Designing a minibinder against the flagellar export chaperone FlgN

The target was FlgN from a Calditrichota bacterium: MPQPHGLLHLLEQRVQLQEDLKSSLSKQQSLLVNNQMTEINEVVGEQLAILETIQEYENAWQQLLLSKFSPEELAMRPLPVTERFSLSETESMQAKRLQDQLKTILKVVAELRETNQLLMNRSLSFIRGLFRSIVDTADSGAVYRKDQKSKAANVLIDRTL

The starting design was a 93-residue minibinder: DKELKKAAEKFNKFVRKTAKQIVKLQADGDKAKKNKDPTKMEIDLRKNLKDLGDLTKDLLKGAEIAQKLAQELYEKALKKAKKKGDDDDDDDD

The site was almost entirely helical. The binder's second helix lay along a strip of target residues running from Arg14 and Glu58, past Leu21, Leu25, Leu51 and Arg113, to Val44, Met120 and Phe131. Its first helix added contacts around target Gln117, Arg128 and Phe131. All structures and binding changes described here came from a model's predictions for each variant, and none was measured. Each step made substitutions in the incumbent, the best design up to that point.

The first step changed binder Arg46 to His and Tyr74 to Asn, and its predicted effect was to reduce target engagement. Arg46 had lain along target Leu51, Ile54 and Gln55 and formed a salt bridge with Glu58. His46 hydrogen-bonded to target Gln18 and Glu58 but no longer reached Gln55, and the pose shifted. A short ring may have replaced the long side chain poorly, although Asn74, which only grazed the target, could also have contributed. The starting design remained the incumbent.

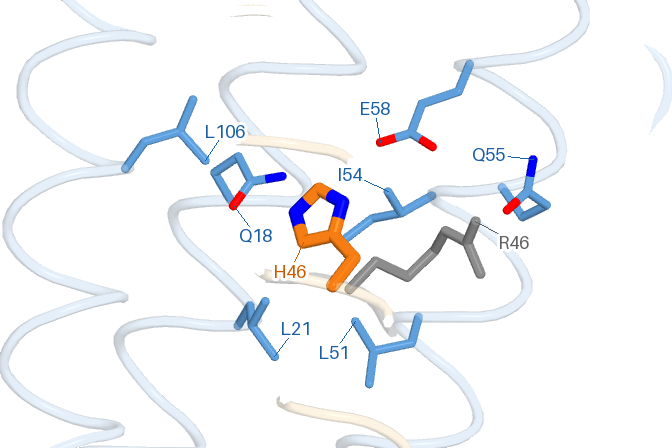
Binder Arg46 to His near target Gln18, Leu51, Gln55 and Glu58, with the old side chain gray, the new one orange and target residues blue. The close-ups each come from a single predicted structure, whose polar contacts are dashed; the text goes by what most predictions agree on, which may be fewer bonds.

Changing binder Leu52 to Gln and Thr56 to Gln improved predicted affinity. Leu52 had simply rested against target Gln117, whereas Gln52 hydrogen-bonded to the side chain and backbone of Arg113 and lay against Gln117 and Met120. Gln56 kept threonine's contacts with target Val44 and Met120, reached Ile40 and hydrogen-bonded to Gln28. Glutamine probably suited this mixed surface because its methylenes can cover nonpolar groups while its amide finds polar partners. The credit could not be divided, and both substitutions entered the new incumbent.

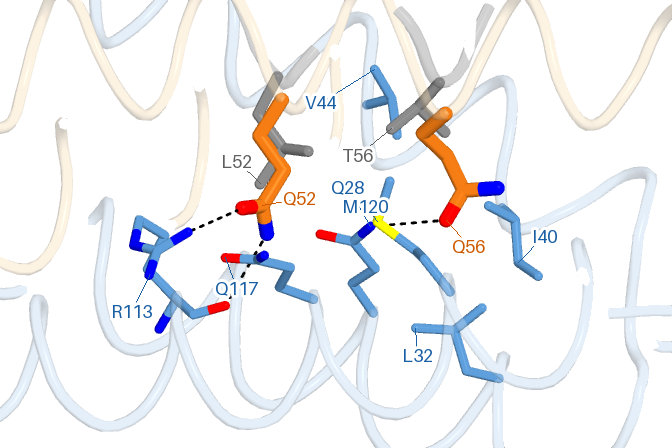
Binder Leu52 to Gln and Thr56 to Gln, with target Gln28, Ile40, Val44, Arg113, Gln117 and Met120.

The mutant with binder Lys5 to Glu and Glu42 to Ser was expected to bind about as well as the incumbent. Glu5 lost lysine's salt bridge with target Asp139. Glu42 had paired with target Arg14 but also sat near the like-charged Glu58, and Ser42 exchanged both for a hydrogen bond to Glu58. Relief of repulsion may have offset the lost pairings. Neither substitution was kept.

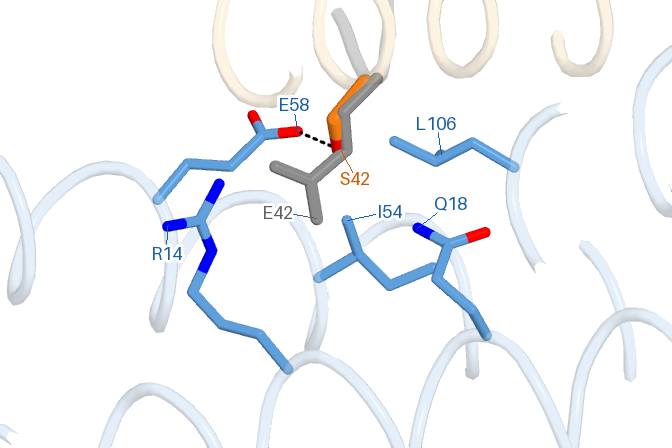
Binder Glu42 to Ser, with target Arg14, Gln18, Glu58 and Leu106.

I would call binder Gln26 to Arg with Gly53 to Ala neutral for predicted binding. Arg26 gave up a hydrogen bond to target Gln117 and hardly met that residue. Ala53 set a methyl group against target Leu48, which glycine had only brushed. Either both effects were small or they cancelled, and the incumbent stood.

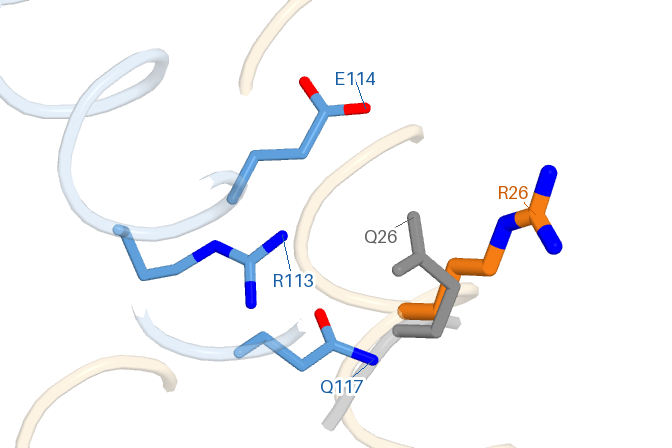
Binder Gln26 to Arg, with target Arg113, Glu114 and Gln117.

Binder Glu42 to Ser, now paired with Leu55 to Tyr, made the design more potent in the prediction. Ser42 again traded the target Arg14 salt bridge and Glu58 repulsion for hydrogen bonding, this time to Gln18 and Glu58. Tyr55 preserved leucine's contact with target Met120 and added a hydrogen bond to Asn121, as a ring tipped with a hydroxyl can. Since Ser42 had brought no gain alongside Glu5, tyrosine was the likelier contributor, though it was not tested alone. Both were carried forward.

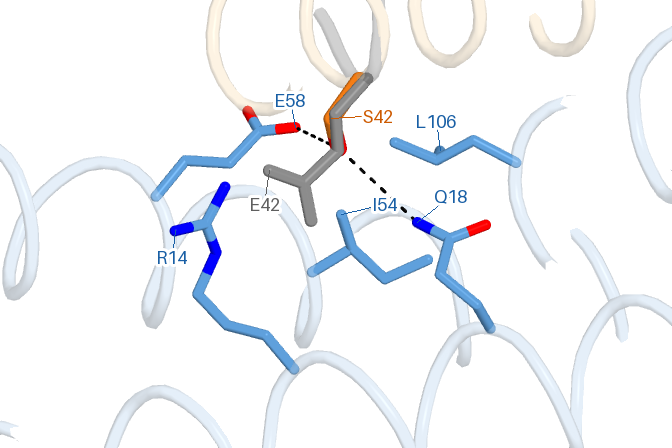
Binder Glu42 to Ser among target Arg14, Gln18, Ile54, Glu58 and Leu106.

Modeling suggested that, with Thr39 to Glu and Lys57 to Leu, the binder retained its affinity. Glu39 turned a hydrogen bond with target Arg14 into a salt bridge and stayed bonded to Trp61. Leu57 lay on target Val44 as lysine had. Binder Ser42 lost its bond to target Gln18, so the contacts were largely exchanged for similar ones. The incumbent was unchanged.

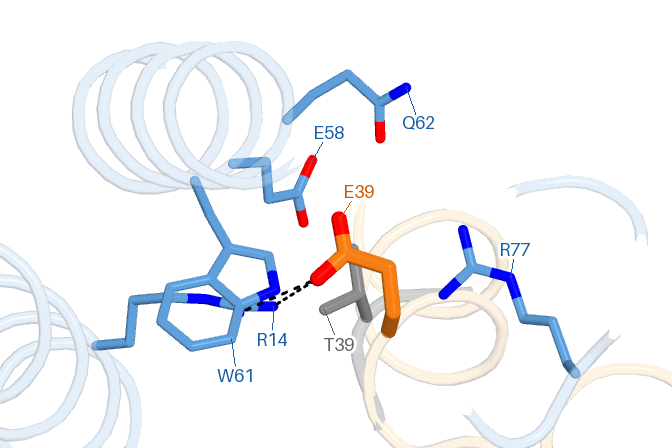
Binder Thr39 to Glu, with target Arg14, Glu58, Trp61 and Arg77.

With binder Leu25 to Ile and Ser42 to Ala, predicted target engagement was comparable to the incumbent's. Ile25 settled against target Gln117, which leucine had scarcely reached. Ala42 touched target Glu58 but lost serine's hydrogen bonds, suggesting that these were dispensable or had been compensated. Neither change was adopted.

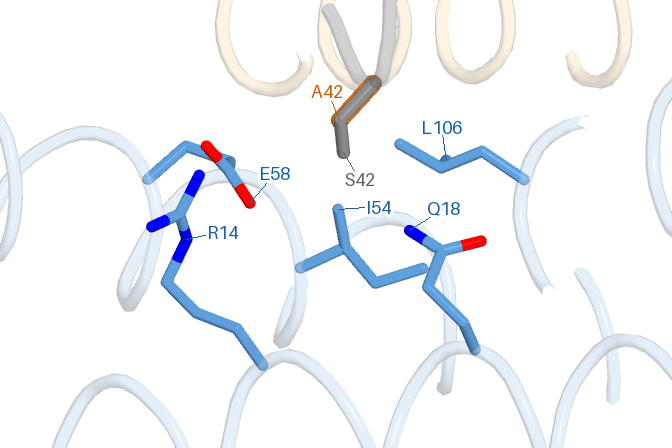
Binder Ser42 to Ala, with target Gln18, Glu58 and Leu106.

Changing binder Asn48 to His and Leu49 to Arg greatly weakened predicted affinity. Leu49 had nestled among target Leu21, Leu25, Leu51 and Arg113. Arg49 kept only Leu51 of these and hydrogen-bonded to target Gln28 and Gln47, while His48 lost asparagine's hydrogen bond to Arg113. A charge is costly to bury among leucines, so leaving that patch unfilled was a plausible cause, with His48 perhaps adding to it. The pair was discarded.

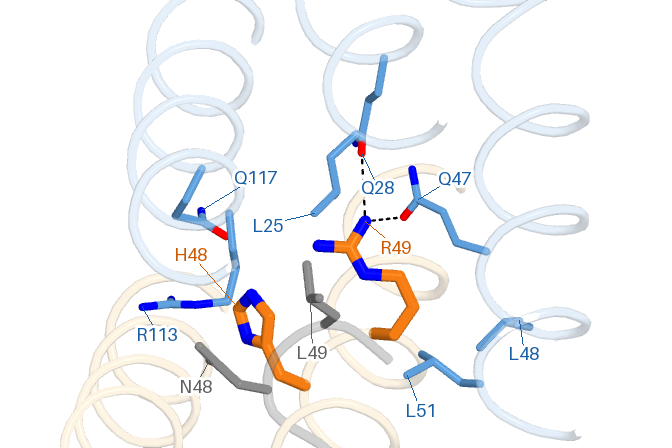
Binder Asn48 to His and Leu49 to Arg, with target Leu25, Gln28, Gln47, Leu51 and Arg113.

The mutant with binder Glu9 to Arg and Tyr55 to Lys was expected to bind less avidly than the incumbent. Position 9 had no lasting target contact in either form. Lys55 only skimmed target Met120 and lost the hydrogen bond to Asn121. This supported the inference that tyrosine's ring and hydroxyl were useful, and the incumbent was retained.

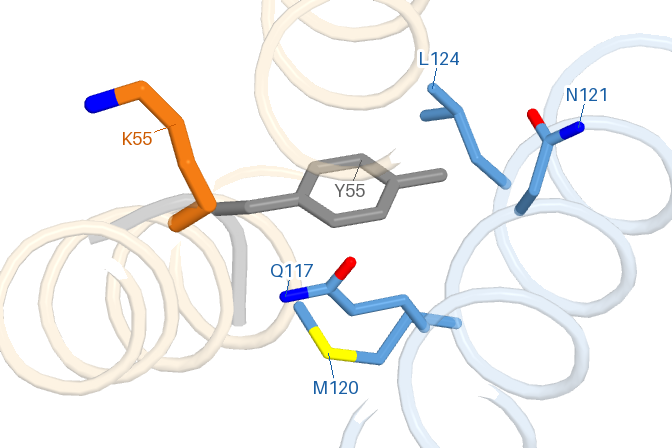
Binder Tyr55 to Lys, with target Gln117, Met120, Asn121 and Leu124.

I would call binder Leu59 to Lys with Leu73 to Met a predicted loser. Leu59 had covered target Met120, Leu124 and Ile127. Lys59 found a hydrogen bond to target Ser123, but left Ile127 and brought a charge onto a greasy surface. Met73 kept target Ala138 and added Ile134, which made lysine the more likely culprit. Both were dropped.

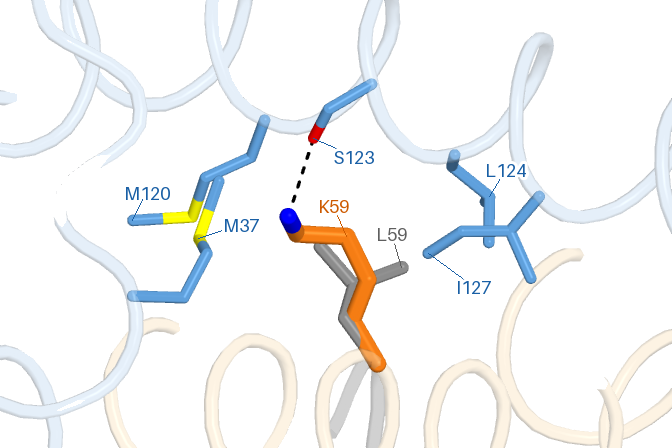
Binder Leu59 to Lys, with target Met120, Ser123, Leu124 and Ile127.

Binder Leu49 to Lys with Ala66 to Leu left the design far less potent in the prediction. The model could not place the binder with confidence, so no new contacts could be read. Ala66 had touched target Phe131, and a larger residue might have disturbed that. Still, a positive charge facing the target's leucine patch from position 49 had again accompanied a large loss. The incumbent stayed.

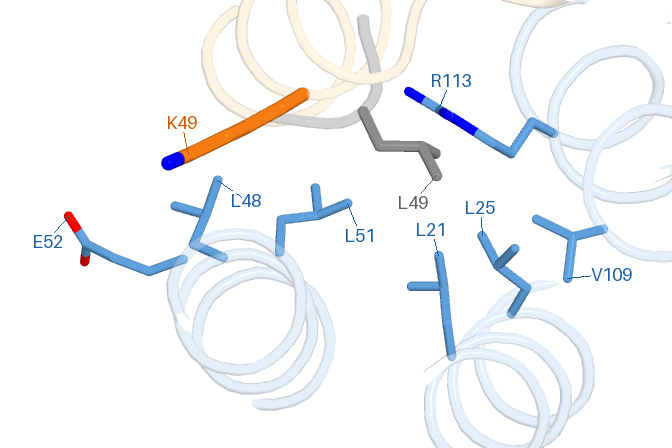
Binder Leu49 to Lys, with target Leu21, Leu25, Leu51 and Arg113.

Modeling suggested that, with Thr39 to Gln and Gln52 to Trp, the binder lost much of its affinity. Gln39 held on to target Trp61 but not Arg14. Trp52 pressed against target Gln28, Arg113, Asn116 and Gln117, yet lost glutamine's hydrogen bonds to Arg113, and the pose moved. As position 39 had already tolerated glutamate, the bulky indole was the stronger suspect. Neither was kept.

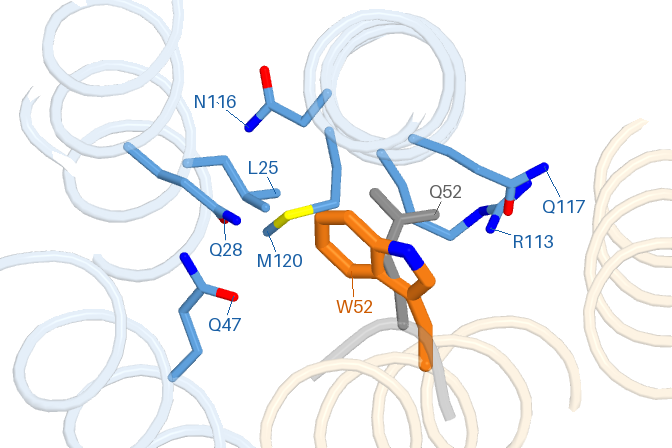
Binder Gln52 to Trp, with target Gln28, Arg113, Asn116, Gln117 and Met120.

The predicted effect of binder Leu4 to Thr and Arg46 to Lys on target engagement was negligible. Thr4 still touched target Val135. Lys46 lay along target Leu51 and Gln55 without the Glu58 salt bridge. Taken with the histidine result, this suggested that a long side chain mattered more here than the ion pair. The incumbent carried on unchanged.

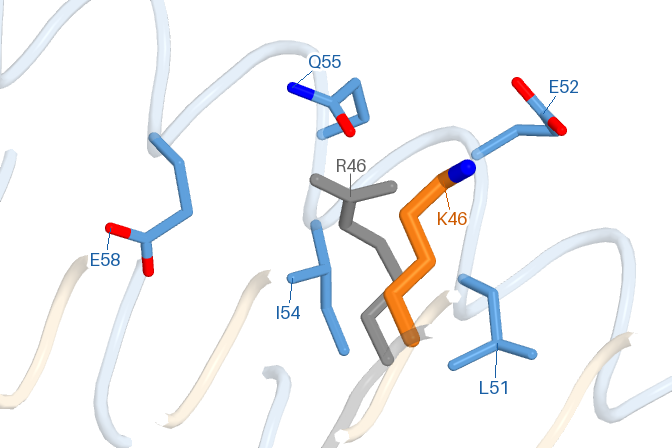
Binder Arg46 to Lys, with target Leu51, Gln55 and Glu58.

Changing binder Met41 to Phe and Ala66 to Ile left predicted affinity about where it was. Phe41 added target Ala110 to methionine's contacts with Leu106 and Lys107. Ile66 extended from target Phe131 onto Ile127 and Leu130, while binder Leu4 and Ala7 lost their contacts nearby. The extra bulk was accommodated but not adopted. Room at position 66 also pointed to Lys49 as the cause of the earlier uncertain pose.

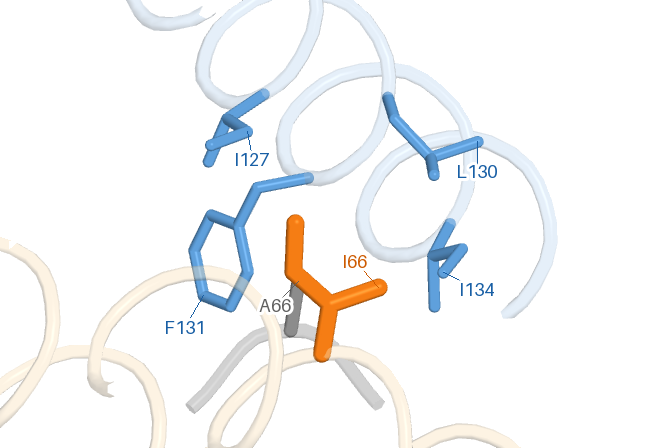
Binder Ala66 to Ile, with target Ile127, Leu130, Phe131 and Ile134.

The mutant with binder Leu45 to Arg and Asn48 to Ala was expected to bind far less avidly than the incumbent. Leu45 had sat on target Val109 and Ala110, whereas Arg45 merely brushed Leu106. Ala48 could not hydrogen-bond to target Arg113, and the pose shifted. Placing a charge on a nonpolar surface and removing a polar anchor could each have been responsible. Both were rejected.

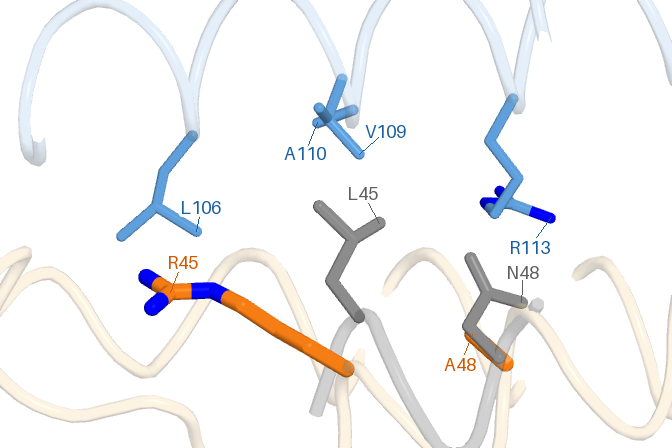
Binder Leu45 to Arg and Asn48 to Ala, with target Leu106, Val109, Ala110 and Arg113.

I would call binder Glu9 to Ala with Gly53 to Arg a heavy loser for predicted binding. Position 9 again stayed clear of the target. Arg53 lay against target Asn41, Val44 and Leu48, where glycine had hardly made contact. The pose changed, and binder Lys33 lost its salt bridge with target Glu111. A space that accepted alanine was probably too tight for arginine, and the incumbent held.

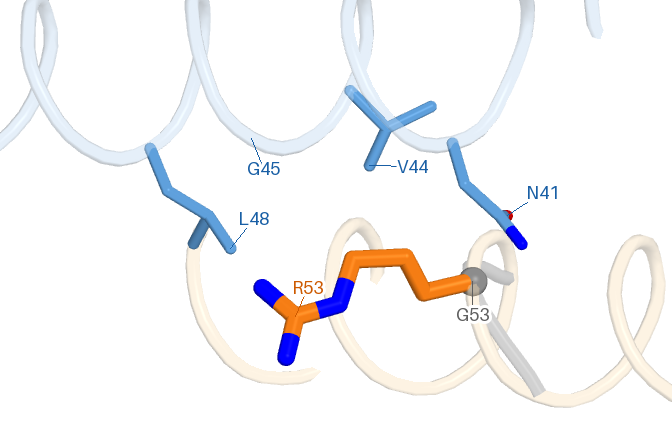
Binder Gly53 to Arg, with the old binder overlaid on the new pose, beside target Asn41, Val44, Gly45 and Leu48.

The best design overall carried Glu42 to Ser, Leu52 to Gln, Leu55 to Tyr and Thr56 to Gln. It had a confidently modelled interface and was predicted to bind far better than the start: DKELKKAAEKFNKFVRKTAKQIVKLQADGDKAKKNKDPTKMSIDLRKNLKDQGDYQKDLLKGAEIAQKLAQELYEKALKKAKKKGDDDDDDDD

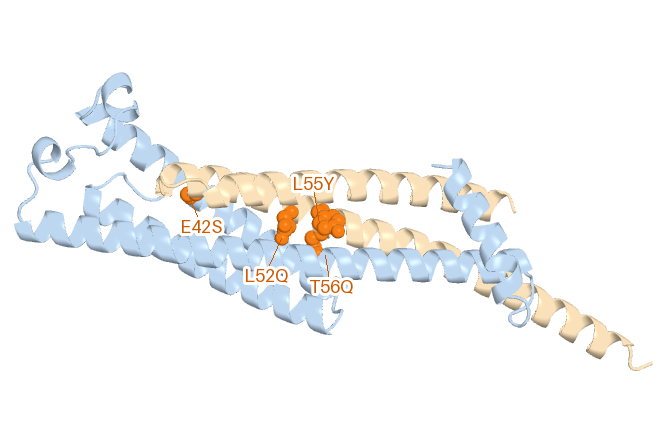
The final complex, with the target pale blue, the binder pale orange and side chains that differ from the start as orange spheres.

For this target, the predictions favored an interface centered on the binder's second helix, although the paired substitutions left each position's role an inference. They favored leucine at binder position 49 against target Leu21, Leu25 and Leu51, at 45 against Val109 and Ala110, and at 59 against Met120, Leu124 and Ile127. Beside these, they favored side chains that both pack and hydrogen-bond: binder Asn48 and Gln52 with target Arg113, Gln56 with target Gln28, and Tyr55 with target Met120 and Asn121. Binder position 46 did best with a long arginine or lysine, and 53 with glycine or alanine, while 39, 41, 42, 57 and 66 showed some latitude. The predictions argued against positive charges at binder positions 45, 49, 55 and 59, and against bulk at 52 and 53, even where the replacement made new contacts.